# Mutating a nanobody against a Rosaceae non-specific lipid-transfer protein

Target, a non-specific lipid-transfer protein from Rosaceae: MGPANGITCQEALMTLMPCEPYLVGSGPGSPAVPCCAGVQTLVSEATSPEIRRNLCECLKTAAAGMKIDPGRLTAIPEYCKVSVPVPLDPNVDCSNLCSQLRSS

Starting nanobody, numbered sequentially rather than by an antibody scheme: QVQLQESGGGLVQAGGSLRLSCAASGRGFGDYLMGWYRQAPGKERELVATIGSYGMTVYADSVRGRFTIARDNAKNTVYLQMNSLNPEDTAVYYCNAFTKSAVTGRFYNYWGQGTQVTVSS

The two are predicted to dock like this:
């Protein structure tokens, strides 16, 4: 039985898979529509601090496994017109998001 | 909708290497999030590694730096290169294909039958 913490890492990775070509710099110069839709979906489902911490750890691990362009990563909130509740930084400390979210 | 067959497991001495393969049949391989999971006796199945359509990978902390997942979309095959094996890596390793149905909106997992990896000290 999985934890009662909302969206799983598998689900998050599947939802954001359309963003991969943009993030690695080998695809289009801007996020595709499905990428932005996926980001909006994850933001809307990140409703508690626990869910946000779990997503943060999942996505940080995914970022470590790829050559992500940091400039493209940080451009996503502006391009997709979403307010992302966690820092888009591969080195973020997921265990201390409450102090981070204060500034957002 | 997809069938998965693992191969490459076996017995290996600690410090050794193995390469697992997972052949997929069916449609849509390139759209799946592919992965390897493992289950040791008395433990829950746990993530080892996943790989997205464009090469984004996730590794469990316990295997990072020692294991490498790769996929060959032309051959509908996923690989797990396992180096520096230790007895704690002993488990049945399962290939996984994960997708979301555009019709139902539901997520689906497809699993292979598993291949045994045993690391002796």
């Amino acid at each position: 039985m999985g934890p009662a913490n909302g969206i799983t890492c598998q689900e998050a990775l599947m939802t954001l898979m359309p963003c991969e070509p943009y993030l690695v710099g080998s695809g289009p110069g801007s996020p595709a529509v499905p990428c932005c839709a996926g980001v909006q979906t994850l933001v809307s489902e990140a409703t508690s601090p626990e869910i946000r911490r779990n997503l943060c750890e999942c996505l940080k691990t995914a970022a470590a496994g790829m050559k992500i362009d940091p400039g493209r990563l940080t451009a996503i909130p502006e391009y997709c017109k979403v307010s992302v509740p966690v820092p888009l930084d591969p080195n973020v400390d997921c265990s201390n998001l409450c102090s981070q979210l204060r500034s957002s | 909708q997809v069938q998965l067959q693992e191969s490459g497991g076996g017995l290996v001495q600690a410090g050794g290497s193995l390469r697992l393969s997972c052949a997929a049949s069916g449609r849509g391989f390139g759209d799946y999030l592919m992965g390897w999971y493992r289950q040791a006796p008395g433990k829950e199945r746990e993530l080892v590694a996943t790989i997205g359509s464009y090469g984004m990978t996730v590794y469990a902390d316990s295997v990072r730096g020692r294991f490498t997942i790769a996929r060959d979309n032309a051959k509908n095959t996923v690989y797990l290169q396992m180096n520096s094996l230790n007895p704690e890596d002993t488990a049945v390793y399962y290939c996984n294909a994960f997708t979301k149905s555009a019709v139902t909106g539901r997520f689906y997992n497809y699993w292979g039958q598993g291949t045994q990896v045993t690391v002796s000290s």

Every structure and every effect on binding described here came from computation, not experiment.

## Arginine in place of Gly30

The binder's Gly30, in the CDR1 loop, had no consistent contact with the target. When arginine was introduced, predicted binding strengthened, and this design replaced the starting sequence as the baseline.

Arg30 only grazed the target's Met17. Nearby, the binder's Leu33 gained packing against Met17, while its Ser53 traded that contact for a backbone hydrogen bond to the target's Glu20. The benefit may have been indirect, since replacing a flexible glycine can settle a loop.

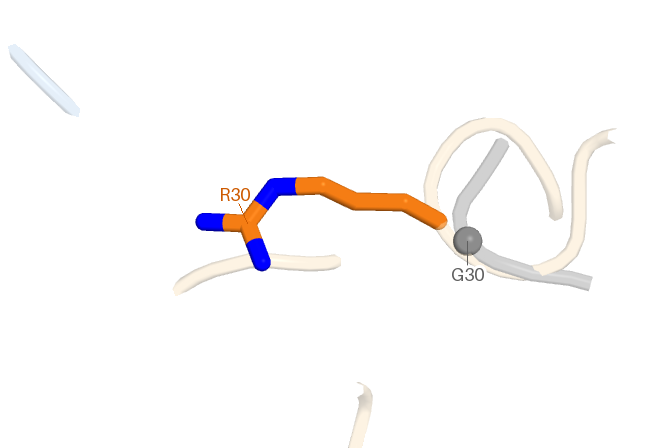
Arginine in place of Gly30, with the old side chain gray and the new one orange; target residues, blue in these close-ups, are too distant to be drawn here. In every panel, a dashed line is a polar contact in that particular model; the text follows the consensus of the predictions, so the two can differ.

## Isoleucine in place of Thr50

The binder's Thr50, in CDR2, lightly touched the target's Leu13. The predicted effect of isoleucine on binding was essentially nil, and the baseline stayed as it was.

Ile50 did pack against Leu13, but an added hydrophobic contact was apparently not enough to matter here.

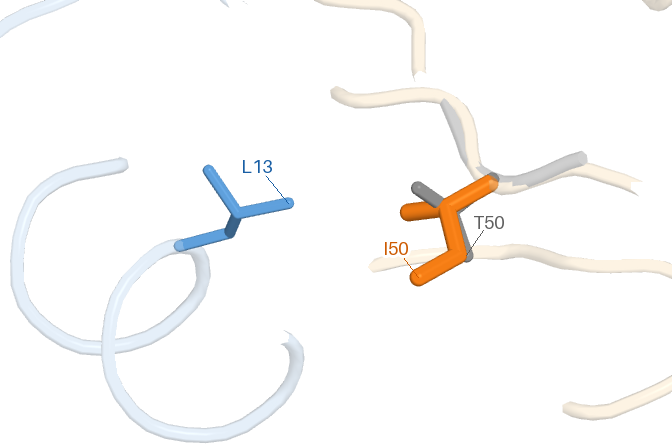
Isoleucine in place of Thr50, with the target's Leu13.

## Tyrosine in place of Leu33 and alanine in place of Gly55

The binder's Leu33 lay against the target's Gln10, Leu13 and Met17, while Gly55, in CDR2, made a backbone hydrogen bond to the target's Glu20. The predicted verdict on this pair was much worse binding, and both mutations were dropped.

The complex could not be modelled with confidence. Tyrosine may have crowded the target, or alanine may have strained a turn that needed glycine.

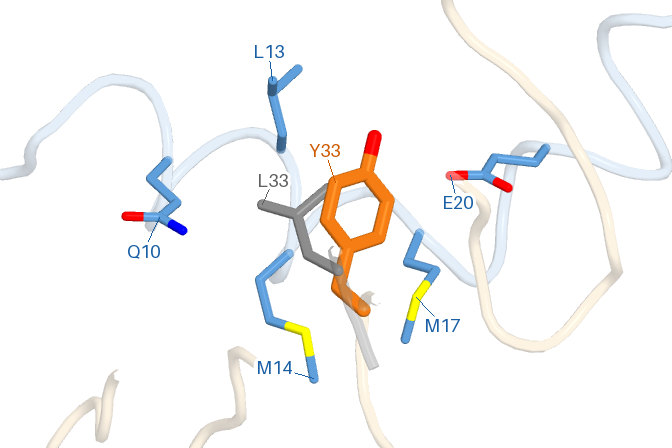
Tyrosine in place of Leu33, with the target's Gln10, Leu13, Met14, Met17 and Glu20.

## Tyrosine in place of Thr57, histidine in place of Val58 and lysine in place of Phe107

In CDR2, Thr57 skimmed the target's Thr61, Ala62 and Gly65, and Val58 packed against its Leu13, Thr61 and Ala62. In CDR3, Phe107 rested on the target's Glu11 and Met14. With all three mutations, the binder was predicted to underperform the baseline, which was retained.

Tyr57 packed against the target's Thr61, Ala64 and Gly65 and formed a backbone hydrogen bond with Ala62. His58 exchanged valine's partners for the target's Cys9, and Lys107 formed a salt bridge with Glu11 but left Met14. The new interactions perhaps failed to repay the lost hydrophobic packing.

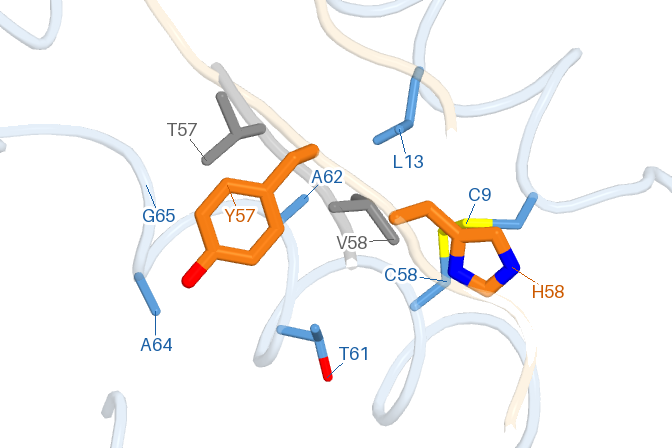
Tyrosine in place of Thr57 and histidine in place of Val58, with target residues including Cys9, Leu13, Thr61, Ala62 and Gly65.

## Arginine in place of Gly55 and leucine in place of Phe107

The binder's Gly55 hydrogen-bonded to the target's Glu20, and its Phe107 covered the target's Glu11 and Met14. Making both mutations was predicted to compromise binding severely, so neither was kept.

No reliable pose emerged. Losing glycine again cast suspicion on position 55, although losing the aromatic ring could equally have been responsible.

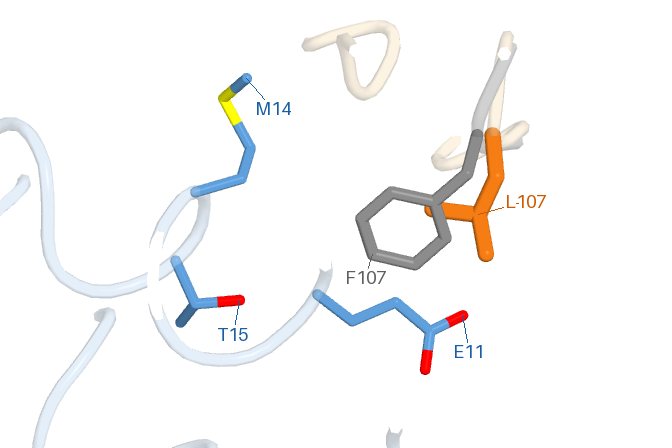
Leucine in place of Phe107, with the target's Glu11, Met14 and Thr15.

## Leucine in place of Phe98 and arginine in place of Lys100

In the binder's CDR3, Phe98 packed against the target's Gln10, Glu11 and Met14, while Lys100 just reached Met14. Adding these mutations was expected to make binding tighter, and the design became the baseline.

Leu98 kept phenylalanine's partners. Arg100 made a hydrogen bond to the target's Thr15 and a salt bridge with its Glu45, as suits a long side chain with several hydrogen-bond donors. The binder's Leu33 gained Met14 as Phe107 lost it, and its Tyr37 and Asn96 gave up hydrogen bonds to Gln10, against which Leu47 and Thr50 now packed. Arginine's new bonds were a plausible source of the gain, but neither mutation was tested alone.

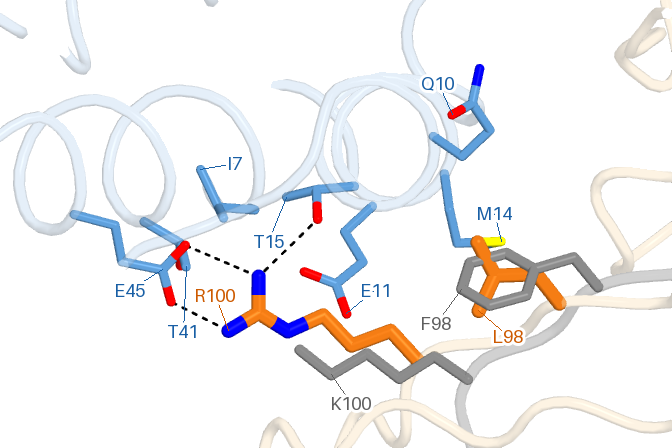
Leucine in place of Phe98 and arginine in place of Lys100, with target residues including Gln10, Glu11, Met14, Thr15 and Glu45.

## Threonine in place of Val58

The binder's Val58 sat against the target's Leu13, Thr61 and Ala62. When threonine was substituted, modelled binding weakened, and valine stayed.

Thr58 retained Leu13 and Ala62 but lost Thr61, and the binder's Met56 slipped off Leu13. Threonine resembles valine with a hydroxyl replacing a methyl, so this largely nonpolar patch probably disfavored the polar group.

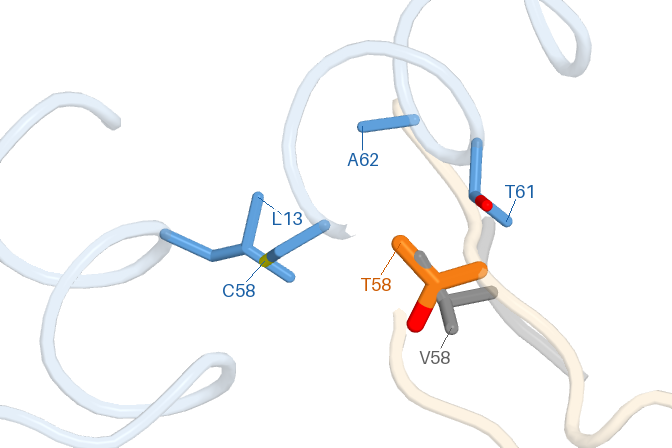
Threonine in place of Val58, with the target's Leu13, Cys58, Thr61 and Ala62.

## Serine in place of Gly52, phenylalanine in place of Met56 and leucine in place of Val58

All three positions lay in CDR2. Gly52 brushed the target's Met17 and Glu20, and Val58 met its Leu13, Thr61 and Ala62. Met56 packed against the target's Leu13, Glu20, Ala62 and Met66, with a backbone hydrogen bond to Glu20. The variant's predicted effect was to improve binding, making it the new baseline.

Ser52 packed against Met17 and hydrogen-bonded to Glu20. Phe56 gave up Leu13 and the backbone bond but additionally reached the target's Val24, Ala63 and Ile68. Leu58 extended valine's contacts to the target's Cys9 and Cys58, and the framework residue Tyr37 recovered its bond to Gln10. The larger hydrophobic side chains seemed to fill the surface better, though credit belonged to the set.

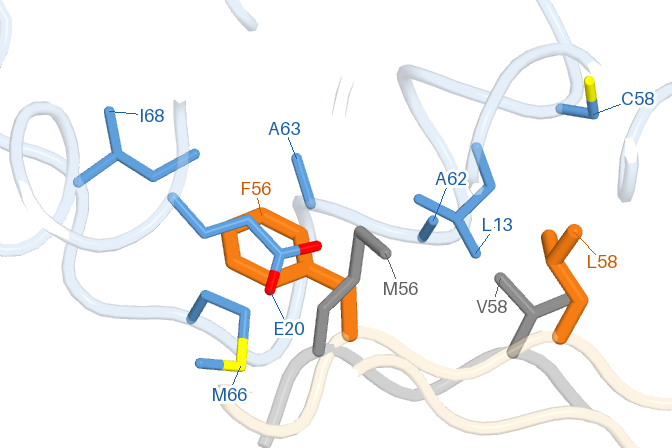
Phenylalanine in place of Met56 and leucine in place of Val58, with target residues including Leu13, Glu20, Cys58, Ala62, Met66 and Ile68.

## Asparagine in place of Leu98

The binder's Leu98 touched the target's Gln10, Glu11 and Met14. The computed verdict on asparagine was worse binding, so leucine remained.

Asn98 held only Met14, and the binder's Phe107 shifted from the target's Ile7 toward Met14. Although glutamine and glutamate have polar tips, their stems offer nonpolar surface, which leucine probably covered better than a small amide could.

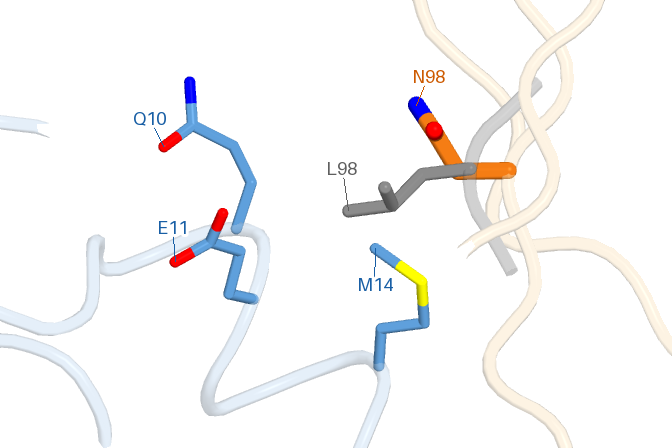
Asparagine in place of Leu98, with the target's Gln10, Glu11 and Met14.

## Methionine in place of Phe56, phenylalanine in place of Leu98 and lysine in place of Arg100

These mutations restored starting residues. The binder's Phe56 spanned the target's patch around Val24, Met66 and Ile68, Leu98 touched its Gln10, Glu11 and Met14, and Arg100 bonded to its Thr15 and Glu45. With the reversions, the binder was predicted to fall short of the baseline, and they were discarded.

Met56 regained Leu13 but lost Val24, Ala63 and Ile68, and Lys100 made neither of arginine's bonds. Phe98 kept the same partners as leucine, so the contacts pointed toward positions 56 and 100 without separating them.

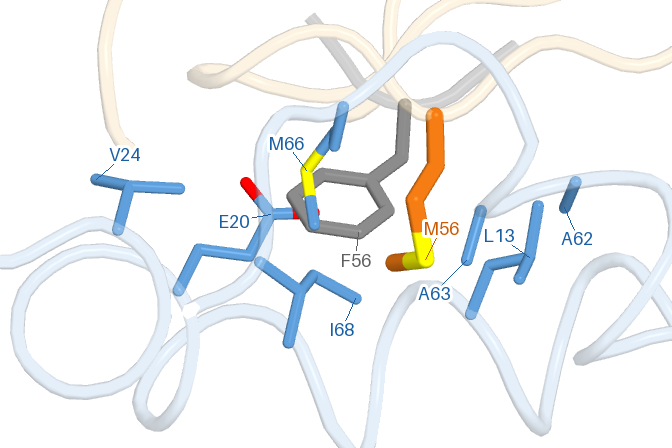
Methionine in place of Phe56, with target residues including Leu13, Glu20, Val24, Ala63, Met66 and Ile68.

## Aspartate in place of Tyr54 and leucine in place of Phe107

The binder's Tyr54, in CDR2, packed against the target's Glu20, Pro21 and Val24 and made a backbone hydrogen bond to Glu20. Phe107 lay on the target's Ile7 and Glu11. Making both mutations was expected to impair binding greatly, and the baseline stood.

The model found no trustworthy arrangement. Aspartate may have been repelled by Glu20, and the pair also removed aromatic packing from both loops.

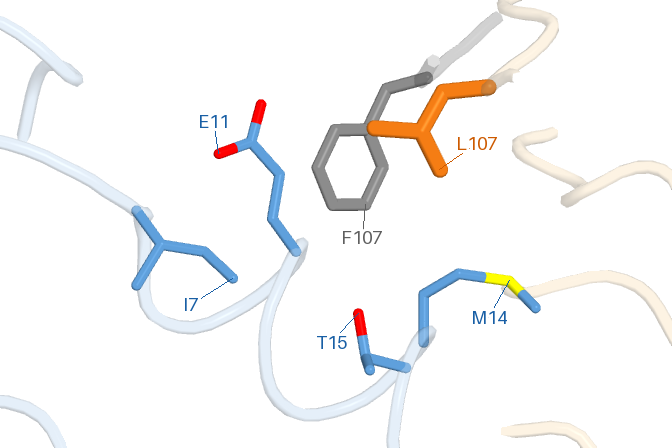
Leucine in place of Phe107, laid onto the earlier design's pose, with the target's Ile7, Glu11, Met14 and Thr15.

## Tyrosine in place of Phe56

The binder's Phe56 contacted the target's Glu20, Val24, Ala62, Ala63, Met66 and Ile68. Adding tyrosine's hydroxyl was predicted to make binding weaker, so phenylalanine was kept.

Tyr56 lost Ala62, Ala63 and Ile68, and the binder's Tyr54 lost its backbone bond to Glu20. The hydroxyl probably kept the ring from seating in this hydrophobic patch.

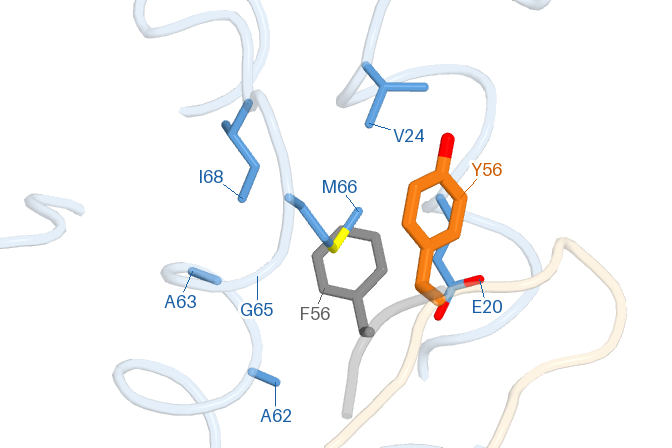
Tyrosine in place of Phe56, with target residues including Val24, Ala62, Ala63, Met66 and Ile68.

## Isoleucine in place of Leu33, tyrosine in place of Gly55 and methionine in place of Leu58

The binder's Leu33 packed against the target's Gln10, Leu13, Met14 and Met17, and Gly55 grazed its Glu20 and Met66. Leu58 met the target's Cys9, Leu13, Cys58, Thr61 and Ala62. When these mutations were applied, predicted binding weakened sharply, and none was carried forward.

Ile33 lost Gln10, Met58 lost both cysteines, and Tyr55 found no lasting partner. The binder's Tyr54 also lost Val24 and its bond to Glu20, consistent with a distorted CDR2 turn.

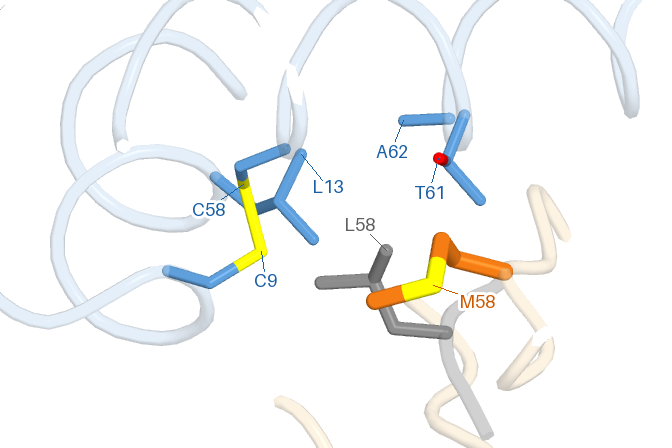
Methionine in place of Leu58, with the target's Cys9, Leu13, Cys58, Thr61 and Ala62.

## Isoleucine in place of Leu33, tyrosine in place of Thr57 and arginine in place of Leu98

The binder's Leu33 and Leu98 shared the target's Gln10 and Met14, while Thr57 skimmed its Thr61 and Ala62. The variant's computed effect was a large reduction in binding, leaving the baseline unchanged.

Its placement was too uncertain to assign contacts. Arginine might have paired with the target's Glu11, but a bulky charged group may instead have disrupted the packing around Met14.

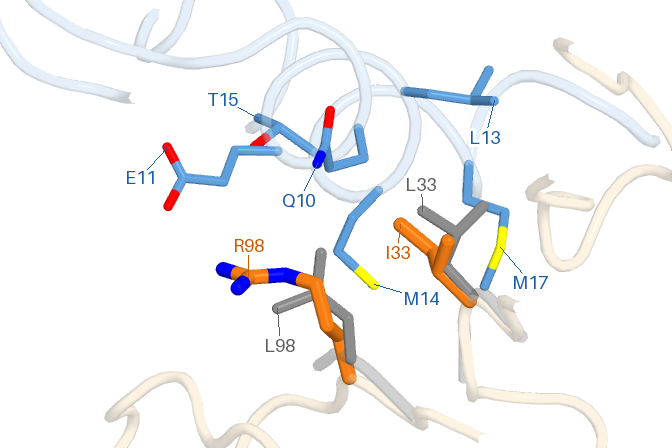
Arginine in place of Leu98 and isoleucine in place of Leu33, laid onto the earlier design's pose, with target residues including Gln10, Glu11, Leu13, Met14 and Met17.

## Tyrosine in place of Leu33 and valine in place of Leu98

Together, these binder leucines covered the target's helix from Gln10 to Met17. The predicted verdict was far worse binding, and both leucines stayed.

No dependable pose was obtained. Enlarging one side chain while shortening the other may have spoiled the fit, suggesting that hydrophobicity alone was insufficient.

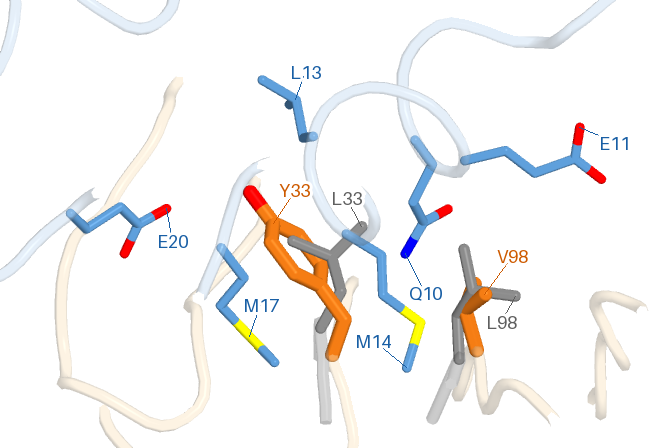
Tyrosine in place of Leu33 and valine in place of Leu98, with target residues including Gln10, Glu11, Leu13, Met14 and Met17.

## Valine in place of Leu33, isoleucine in place of Thr99 and asparagine in place of Arg100

The binder's Leu33 touched the target's Gln10, Leu13, Met14 and Met17. In CDR3, Thr99 brushed Met14, and Arg100 bonded to the target's Thr15 and Glu45. With these mutations, the binder was predicted to underperform the baseline, and they were set aside.

Val33 no longer reached Met17, Ile99 still only brushed Met14, and Asn100 packed against Met14 without arginine's bonds. New hydrogen bonds from the binder's Thr50 and Asn96 to Gln10 apparently did not compensate.

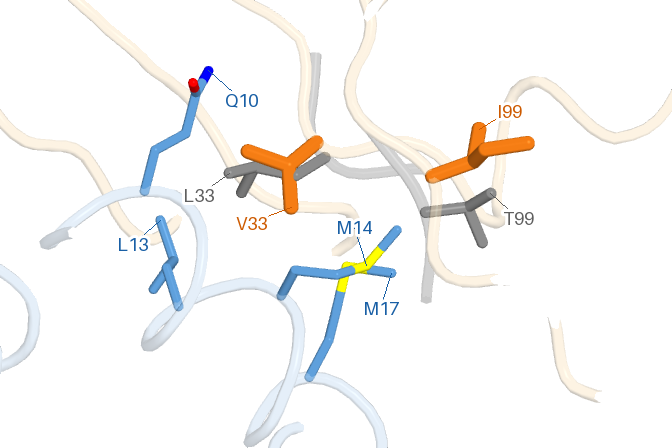
Valine in place of Leu33 and isoleucine in place of Thr99, with the target's Gln10, Leu13, Met14 and Met17.

## The best design and what the target favored

The best design carried Arg30, Ser52, Phe56, Leu58, Leu98 and Arg100. It was predicted to bind far better than the starting nanobody, with a confidently modelled interface.

Final sequence: QVQLQESGGGLVQAGGSLRLSCAASGRGFRDYLMGWYRQAPGKERELVATISSYGFTLYADSVRGRFTIARDNAKNTVYLQMNSLNPEDTAVYYCNALTRSAVTGRFYNYWGQGTQVTVSS

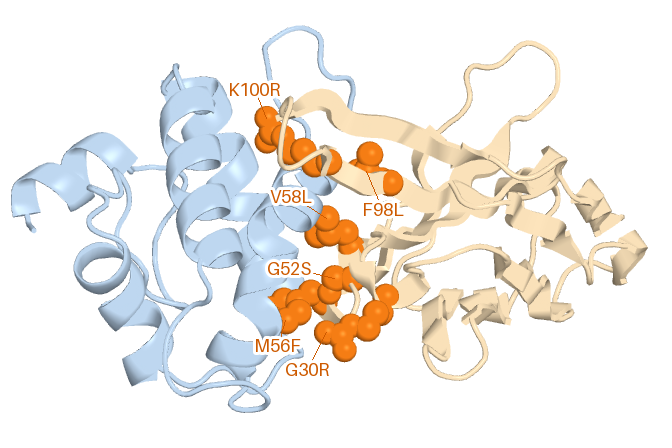
The whole final complex, with the target pale blue, the binder pale orange and the side chains that differ from the start as orange spheres.

The predictions favored closely fitted hydrophobic side chains on this mostly helical surface. In the binder, that meant leucines at 33 and 98 against the helix bearing the target's Gln10 and Met14, phenylalanine at 56 against its Val24, Met66 and Ile68, and leucine at 58 against its Leu13 and Ala62. The binder's Tyr54 and Phe107 added aromatic packing.

The favored polar groups had specific target partners: Ser52 with Glu20, Tyr37 with Gln10, and Arg100 with Thr15 and Glu45. Arginine at 30 was also preferred to glycine, despite little direct contact.

The predictions argued most clearly against polar substitutions at binder positions 56, 58 and 98, each of which lost ground on its own. They also favored leaving Leu33, Tyr54, Gly55 and Phe107 alone, though less certainly, because those residues were only ever changed alongside others.